Designing a minibinder for a MIP18 family-like protein

The target was the MIP18 family-like domain-containing protein from Devosiaceae.

Target sequence: MTGQQRNAVAEAIRVALRAVIDPELGHNIIDLGMVYAIEVGPDGAAEVVMTTTARFCPASGFLQQAVEERVLGLDGVRAVRVTLSYDPPWTPERMAPEIAARF

Starting binder sequence: GDEVIVEALRELLRKYKFSPEMIAFVVFRYIFENGVDDLEEVMERARRILKRVVSDEEIREVMEFIEENRPYFEYLFELMKEIREYRRKLQ

Predicted starting complex, target first:
């Protein structure tokens, strides 16, 4: 897979992750700023680095599984690894401004 | 009131399969957005609302989850208040 193809797959991943809703805050994880990084390797292995509102969030397993399912369903993705990161911690300023207005 | 929350919850549950734990988060958030910031009142409203949307067994599971995790739900009140302050700064 070329670099241009990998970039297209990474963008498709970002678009698809807008379907993953955080049940605590009620908006998709992209608009909430919970997805820190998306990378796609030459072999189609995807890595998604994401966060939750706090380390003890009971919804973290639900969110990881939902991300895995959505990403694996995309053309060009052969495997996915989802990593939770709290460095930096999530804060409200990570939200898209239009989403923050809905609270 | 409760009617708006009932309809919103019904619509959401048609789209997604949520565990009782996830339902607890969703109903808590809807009630908070409706102006309630007292956990005991949230629990009373949640029971009343959920009777119209999910089974009695699911209600029990949701309410047990909230009770077992009271400190986390108190934290969520504070987080949602912080989000509201951030919203005000944007306007």
């Amino acid at each position: 897979m070329t670099g241009q193809q990998r970039n297209a797959v990474a963008e498709a991943i970002r678009v698809a992750l807008r379907a993953v809703i955080d049940p605590e805050l009620g908006h998709n994880i992209i608009d909430l700023g919970m997805v820190y990084a998306i990378e796609v390797g030459p072999d189609g292995a995807a890595e998604v680095v994401m966060t939750t509102t706090a380390r003890f969030c009971p919804a973290s397993g639900f969110l990881q599984q939902a991300v895995e399912e959505r990403v694996l369903g995309l053309d060009g993705v052969r495997a996915v690894r989802v990593t939770l990161s709290y460095d930096p911690p999530w804060t409200p300023e990570r939200m898209a401004p239009e989403i923050a207005a809905r609270f | 009131g409760d009617e708006v929350i009932v309809e919103a919850l019904r619509e959401l549950l048609r789209k997604y399969k949520f565990s009782p734990e996830m339902i607890a988060f969703v109903v808590f958030r809807y009630i908070f957005e409706n102006g309630v910031d007292d956990l005991e009142e949230v629990m009373e409203r949640a029971r009343r609302i959920l009777k119209r949307v999910v089974s009695d067994e699911e209600i029990r599971e949701v309410m047990e989850f909230i009770e077992e995790n009271r400190p986390y739900f108190e934290y969520l009140f504070e987080l949602m208040k912080e989000i509201r302050e951030y919203r005000r700064k944007l306007q």

Every structure described here, and every effect on binding, came from computation rather than experiment.

The first mutant changed binder Tyr75 to Gln, which was predicted to be harmless, scoring about level with the starting design. The tyrosine, on helix 4, had hydrogen-bonded to the backbone of target Thr53 and rested against Ala54, whereas glutamine only grazed Ala54. Those contacts apparently contributed little. The starting design remained the baseline, the best design so far and the parent of the next mutant.

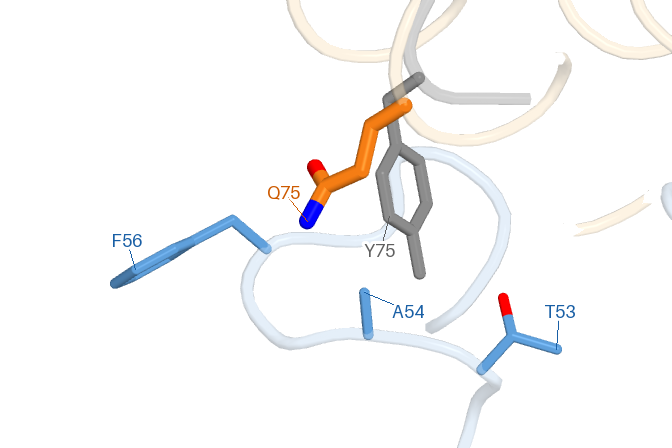
Binder Tyr75 to Gln, with the old side chain in gray, the new one in orange, and target Thr53, Ala54 and Phe56 in blue. Here and below, any dashes link polar atoms that lie close in one sampled model; the text counts only contacts that most of the models share.

With Phe65 to Leu, also on the binder's helix 4, computed binding went down. The phenylalanine had lain against target Pro58, and the mutant could not be placed reliably on the target. Aromatic faces stack well on proline rings, a fit that leucine may have been unable to reproduce. Phe65 stayed.

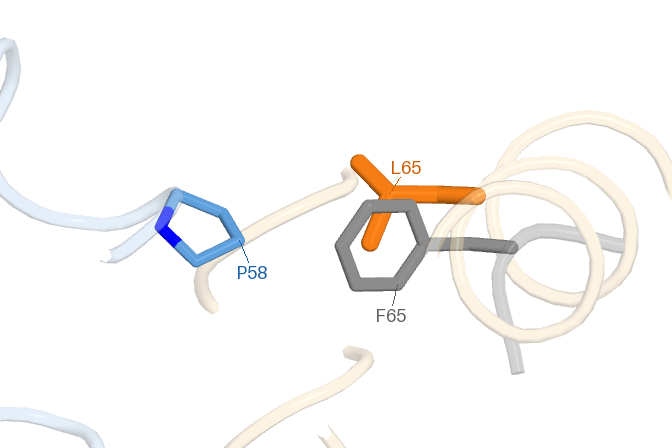
Binder Phe65 to Leu, shown with target Pro58.

Met22 to Ile together with Tyr75 to Arg outperformed the baseline in silico. On helix 2, isoleucine kept the methionine's contacts with target Pro23 and Phe62 but lost Ala59. Arginine lay against target Ala54 without the tyrosine's hydrogen bond, and binder Met80 now reached target Phe103. A stiffer, branched side chain may have suited the nonpolar patch around Pro23, but neither substitution could be credited alone. Both entered the baseline.

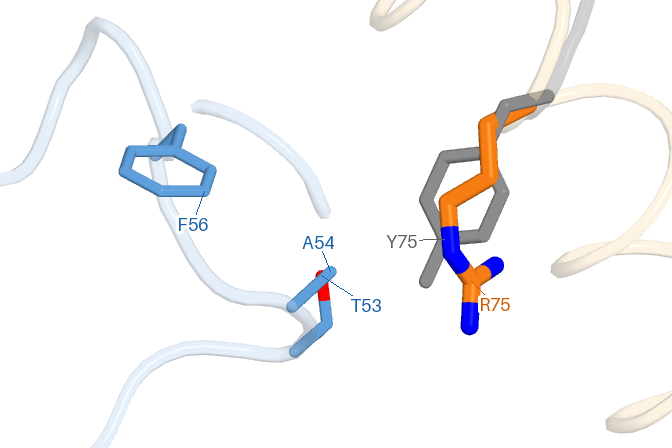
Binder Tyr75 to Arg, shown with target Thr53, Ala54 and Phe56.

The next mutant paired Met80 to Trp with Arg87 to Leu on helix 4 and was inferior by the score. Tryptophan added target Leu25 to the existing contact with Phe103. Leucine still met target Ala100 and Phe103, but lacked the arginine's contact with Ala101 and its hydrogen bond to the Phe103 backbone. Binder Tyr86 also traded target Ala100 for Met95, and binder Leu76 left target Glu24. The added bulk may have shifted the helix, and the pair was discarded.

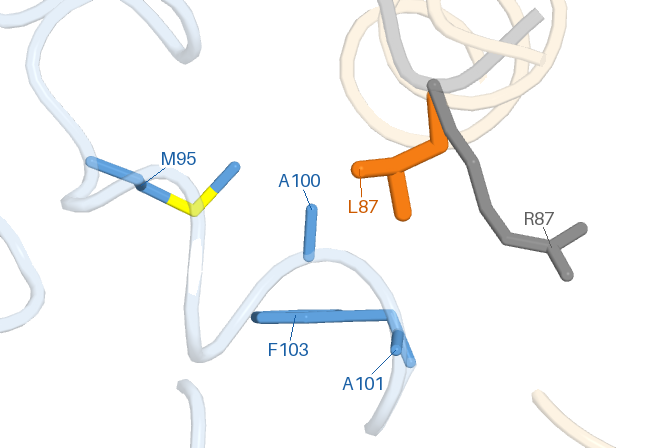
Binder Arg87 to Leu, shown with target Met95, Ala100, Ala101 and Phe103.

Changing binder Phe25 to His and Tyr72 to Phe was expected to reduce affinity sharply, and left no dependable model of the complex. Phe25, on helix 2, had covered target Pro23, Glu24, Pro58 and Ala59. Tyr72, on helix 4, had hydrogen-bonded to target Glu24 and Thr53 while lying along Phe56, Cys57 and Pro58. One substitution brought polarity to a largely nonpolar patch, and the other removed a hydrogen-bonding hydroxyl. Either could have caused the drop, and neither was kept.

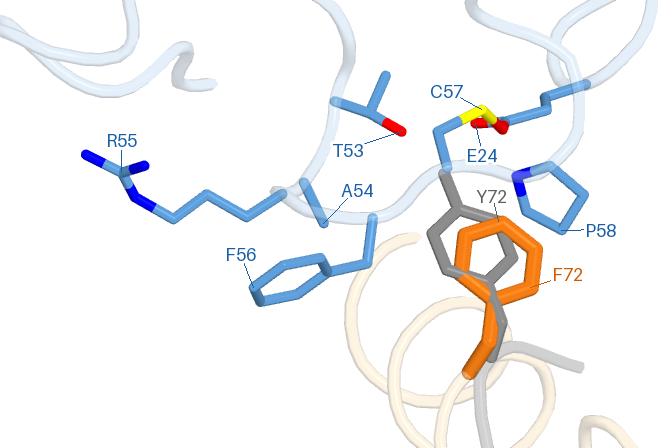
Binder Tyr72 to Phe, shown with target Glu24 and the stretch from Thr53 to Pro58.

Arg29 to Trp, on the binder's helix 2, was predicted to be very harmful. Arginine had donated a hydrogen bond to the backbone of target Pro23 and leaned on target Leu25. With tryptophan, the binder's placement became uncertain. A rigid indole probably could not reach the backbone carbonyl as the long, flexible arginine had, so Arg29 was retained.

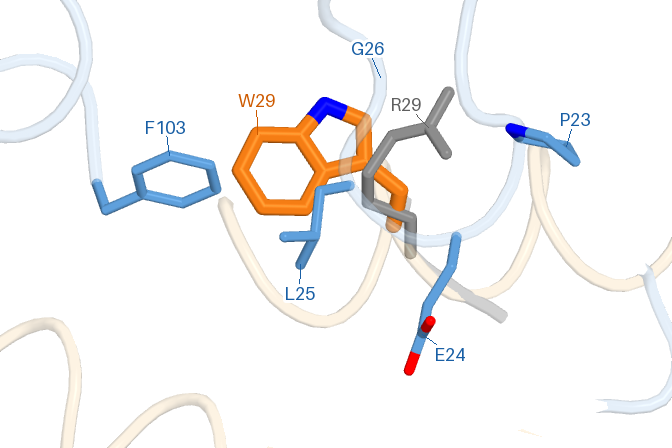
Binder Arg29 to Trp, shown with target Pro23, Glu24, Leu25, Gly26 and Phe103.

The double mutant Arg29 to Thr and Arg87 to Thr also underperformed badly in silico, and gave no trustworthy bound structure. The two arginines had bonded to the target backbone, at Pro23 and Phe103 respectively, and threonine was probably too short to reach either site. The loss could not be divided between the two positions, and the baseline stood.

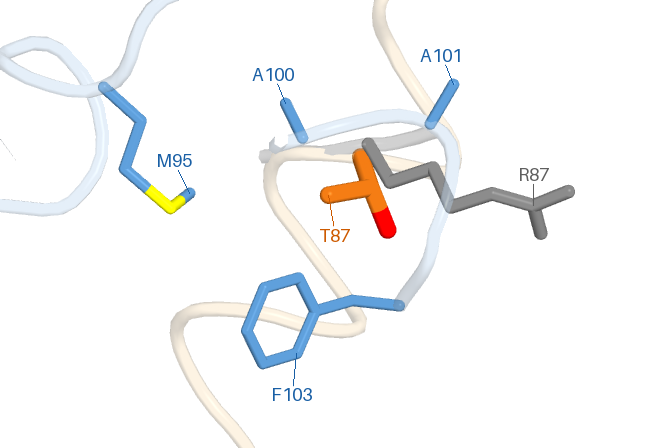
Binder Arg87 to Thr, shown with target Met95, Ala100, Ala101 and Phe103.

Computed binding fell steeply when binder Phe65 to Trp was combined with Leu79 to Glu. These helix 4 residues had rested on target Pro58 and Thr53 respectively, and the mutant had no reliable position on the target. Tryptophan might have been too large, or glutamate might have put a charge where a nonpolar surface was needed, near the already acidic target Glu24. Both were dropped.

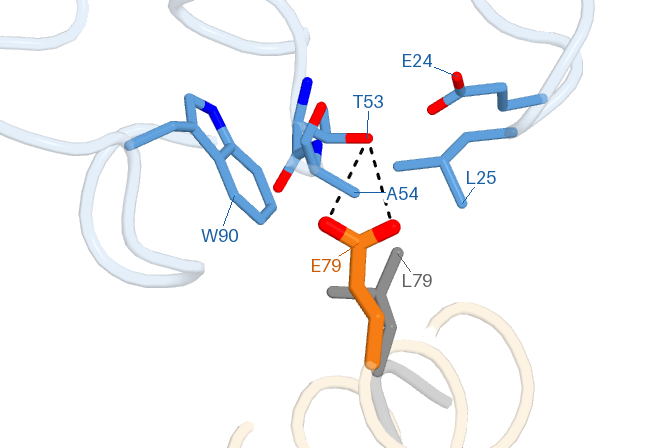
Binder Leu79 to Glu, shown with target Glu24, Leu25, Thr53, Ala54 and Trp90.

A mutant carrying Tyr72 to Ser and Tyr86 to Arg was inferior by the score. Serine kept only target Pro58 from the tyrosine's broad footprint, and both hydrogen bonds disappeared. Farther along helix 4, Arg86 stayed on target Pro92 and Glu93, gave up Ala100, and formed a salt bridge with Glu93. Binder Leu79 gained target Trp90, while binder Met80 lost Phe103. The losses at position 72 plausibly outweighed any benefit from the charge pair, and the baseline was unchanged.

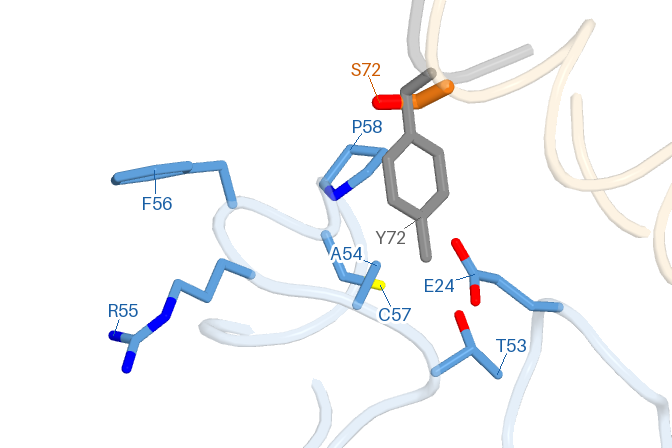
Binder Tyr72 to Ser, shown with target Glu24 and the stretch from Thr53 to Pro58.

Binder Tyr86 to Trp with Leu90 to Tyr was expected to reduce affinity. Tryptophan added target Met95 to the contacts with Pro92, Glu93 and Ala100. The leucine had only brushed target Pro97 and Ala100, and its replacement made no lasting contact. Again binder Leu79 gained target Trp90 and binder Met80 lost Phe103. These contacts did not clearly explain the decline, and the mutant was set aside.

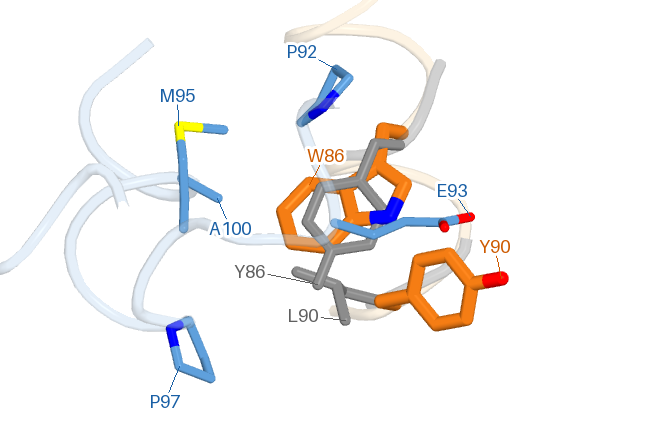
Binder Tyr86 to Trp and Leu90 to Tyr, shown with target Pro92, Glu93, Met95, Pro97 and Ala100.

Returning binder Ile22 to Met while changing Leu76 to Gln was predicted to be strongly harmful. Methionine met target Pro23 and Phe62 just as isoleucine had, but glutamine, on helix 4, scarcely reached target Glu24, against which the leucine had rested. Binder Tyr72 also lost its hydrogen bond to target Thr53, and binder Arg75 left Ala54. This suggested a loosening of that part of helix 4, although it neither identified the responsible substitution nor fully explained so large a drop. Neither was adopted.

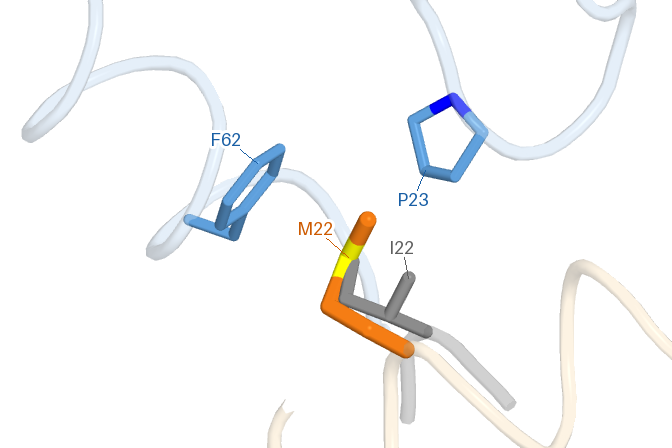
Binder Ile22 to Met, shown with target Pro23 and Phe62.

With binder Arg29 to His alone, computed binding went far down, and the complex could not be modelled with confidence. Histidine can donate a hydrogen bond, but it probably lacked the reach to replace arginine at the backbone of target Pro23 and along Leu25. Aromatic rings of two sizes had now each underperformed here, and Arg29 stayed.

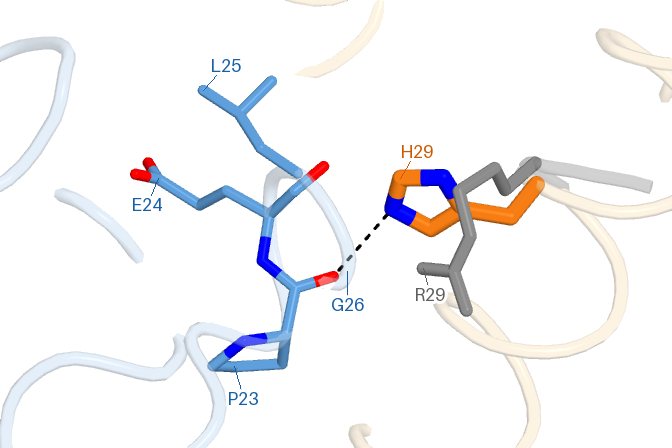
Binder Arg29 to His, shown with target Pro23, Glu24, Leu25 and Gly26.

Binder Leu76 to Ser was superior by the score. Leucine had merely rested against target Glu24, whereas serine hydrogen-bonded to it. Along the same helix, Leu79 gained target Trp90, Glu82 gained Pro92 and Tyr86 gained Met95, although Met80 lost Phe103. A short hydroxyl-bearing side chain seemed to suit the glutamate and may have let the helix settle closer. Polarity alone was probably insufficient, since the longer glutamine had made no such bond. Ser76 joined the baseline.

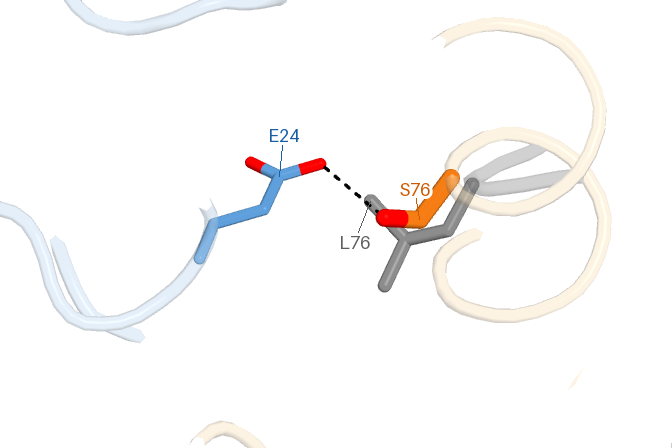
Binder Leu76 to Ser, shown with target Glu24.

Two conservative binder substitutions, Val26 to Ile and Ile83 to Leu, were together predicted to be helpful. Position 26, on helix 2, only skimmed target Pro23 before and after. On helix 4, Leu83 kept target Leu25, Pro92 and Phe103 but lost Met95. Binder Ser76 now also nestled against target Glu24, while binder Glu82 left Pro92. The contacts offered no clear explanation, though leucine's greater preference for helices might have contributed. Both substitutions were carried forward.

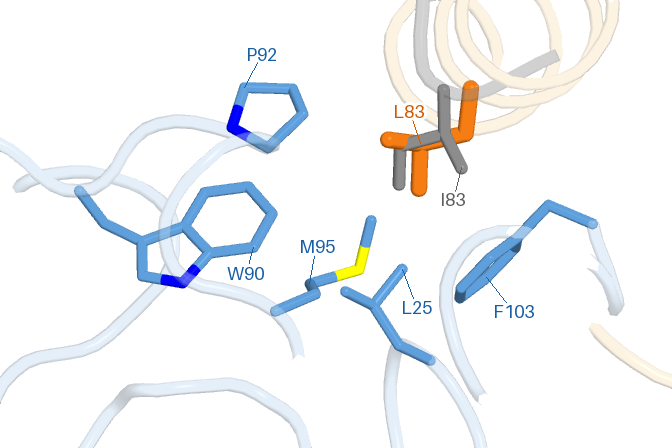
Binder Ile83 to Leu, shown with target Leu25, Trp90, Pro92, Met95 and Phe103.

Binder Tyr86 to Arg, this time alone, was expected to enhance affinity. Tyrosine had lain across target Pro92, Glu93 and Ala100. Arginine kept Pro92 and made a salt bridge with Glu93, which apparently more than repaid the loss of Ala100 and of binder Tyr72's packing against target Glu24. The result pointed to Ser72 as the liability in the earlier pairing, although the baseline had changed since then. Arg86 was kept.

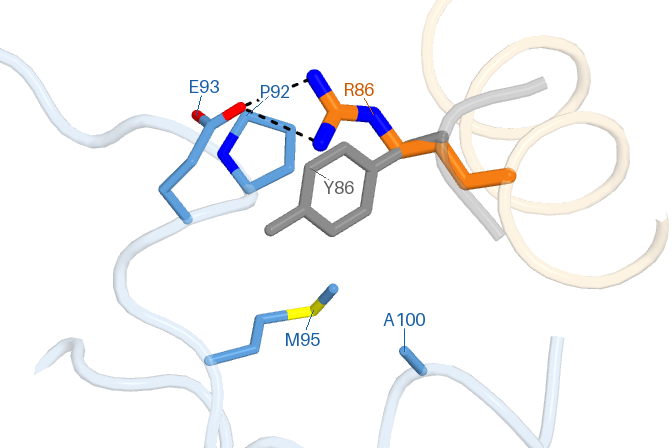
Binder Tyr86 to Arg, shown with target Pro92, Glu93, Met95 and Ala100.

Computed binding went up with binder Phe25 to Ile and Arg87 to Ala. Isoleucine held target Pro23, Glu24 and Ala59 but not Pro58. Alanine still met target Ala101 and Phe103, without the arginine's backbone hydrogen bond. Binder Tyr72 regained its packing on target Glu24 but lost Ala54 and its bond to Thr53, and binder Asn69 left Pro58. The mostly lost contacts did not account for the gain, though smaller side chains may have fitted with less strain. The pair became part of the baseline.

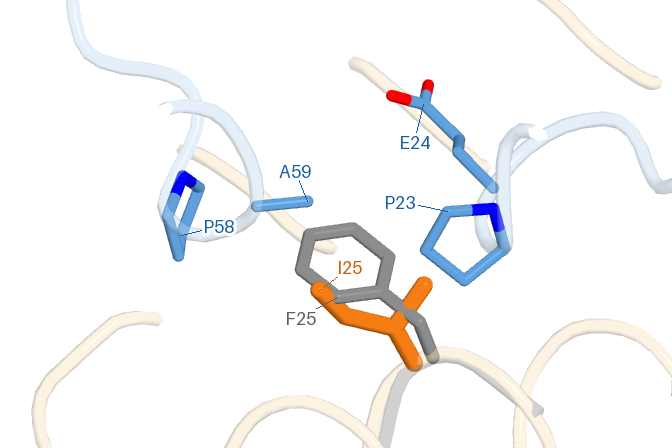
Binder Phe25 to Ile, shown with target Pro23, Glu24, Pro58 and Ala59.

Binder Leu83 to Tyr with Ala87 to Lys underperformed by a wide margin in silico. Tyrosine kept target Pro92 and Phe103 and reached Glu93 and Met95, but lost Leu25. Lysine exchanged the alanine's packing for hydrogen bonds to the backbone of target Ala100 and Phe103. Binder Leu79 gained target Pro92, but binder Arg86 lost it, and binder Leu90 left target Ala100 and Ala101. The larger residues may have pushed this end of helix 4 out of place, and both were rejected.

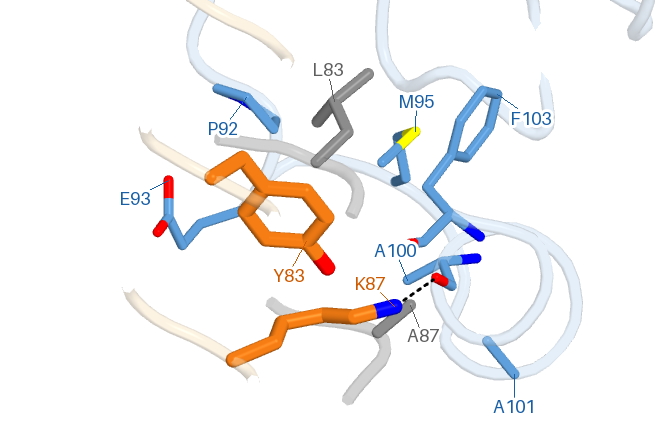
Binder Leu83 to Tyr and Ala87 to Lys, with the old binder laid onto the new pose, shown with target Pro92, Glu93, Met95, Ala100, Ala101 and Phe103.

The best design overall was therefore the baseline that incorporated Phe25 to Ile and Arg87 to Ala. It differed from the start by carrying Ile22, Ile25, Ile26, Arg75, Ser76, Leu83, Arg86 and Ala87. It was far superior to the starting design by the score, and its interface was modelled with confidence.

Final binder sequence: GDEVIVEALRELLRKYKFSPEIIAIIVFRYIFENGVDDLEEVMERARRILKRVVSDEEIREVMEFIEENRPYFERSFELMKELRERARKLQ

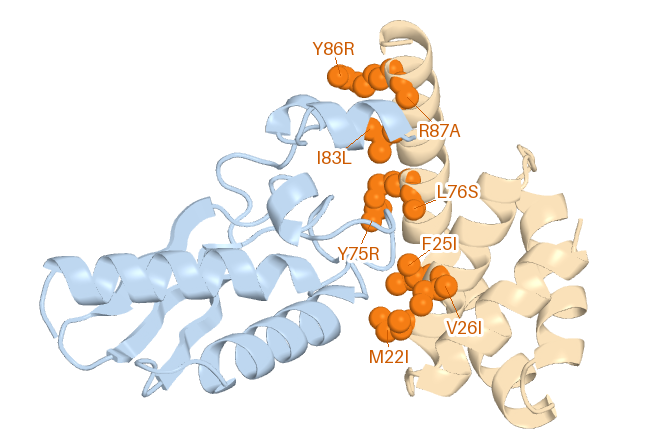
The whole final complex, with the target in pale blue, the binder in pale orange, and side chains that differ from the start as orange spheres.

The predictions favored a binder that met this target with helices 2 and 4. On helix 2, they favored nonpolar side chains at positions 22, 25 and 26, all isoleucine in the best design, covering target Pro23, Ala59 and Phe62. Beside them they favored arginine at 29, reaching the Pro23 backbone. On helix 4, the preferred residues were phenylalanine at 65 against target Pro58, tyrosine at 72 and serine at 76 to hydrogen-bond with target Glu24, and arginine at 86 to pair with target Glu93. Leucines at 79 and 83 covered the patch formed by target Leu25, Thr53, Trp90, Pro92 and Phe103. Position 75 was tolerant, and alanine sufficed at 87.

The clearest things to avoid were replacing binder Arg29 and exchanging Phe65 for leucine. With less certainty, because they were tried only in pairs, the predictions also disfavored histidine at 25, loss of Tyr72, glutamine at 76, a negative charge at 79, and larger aromatic rings at 80, 83, 86 or 90. Overall, they favored compact nonpolar packing and a few well-placed polar partners over added bulk.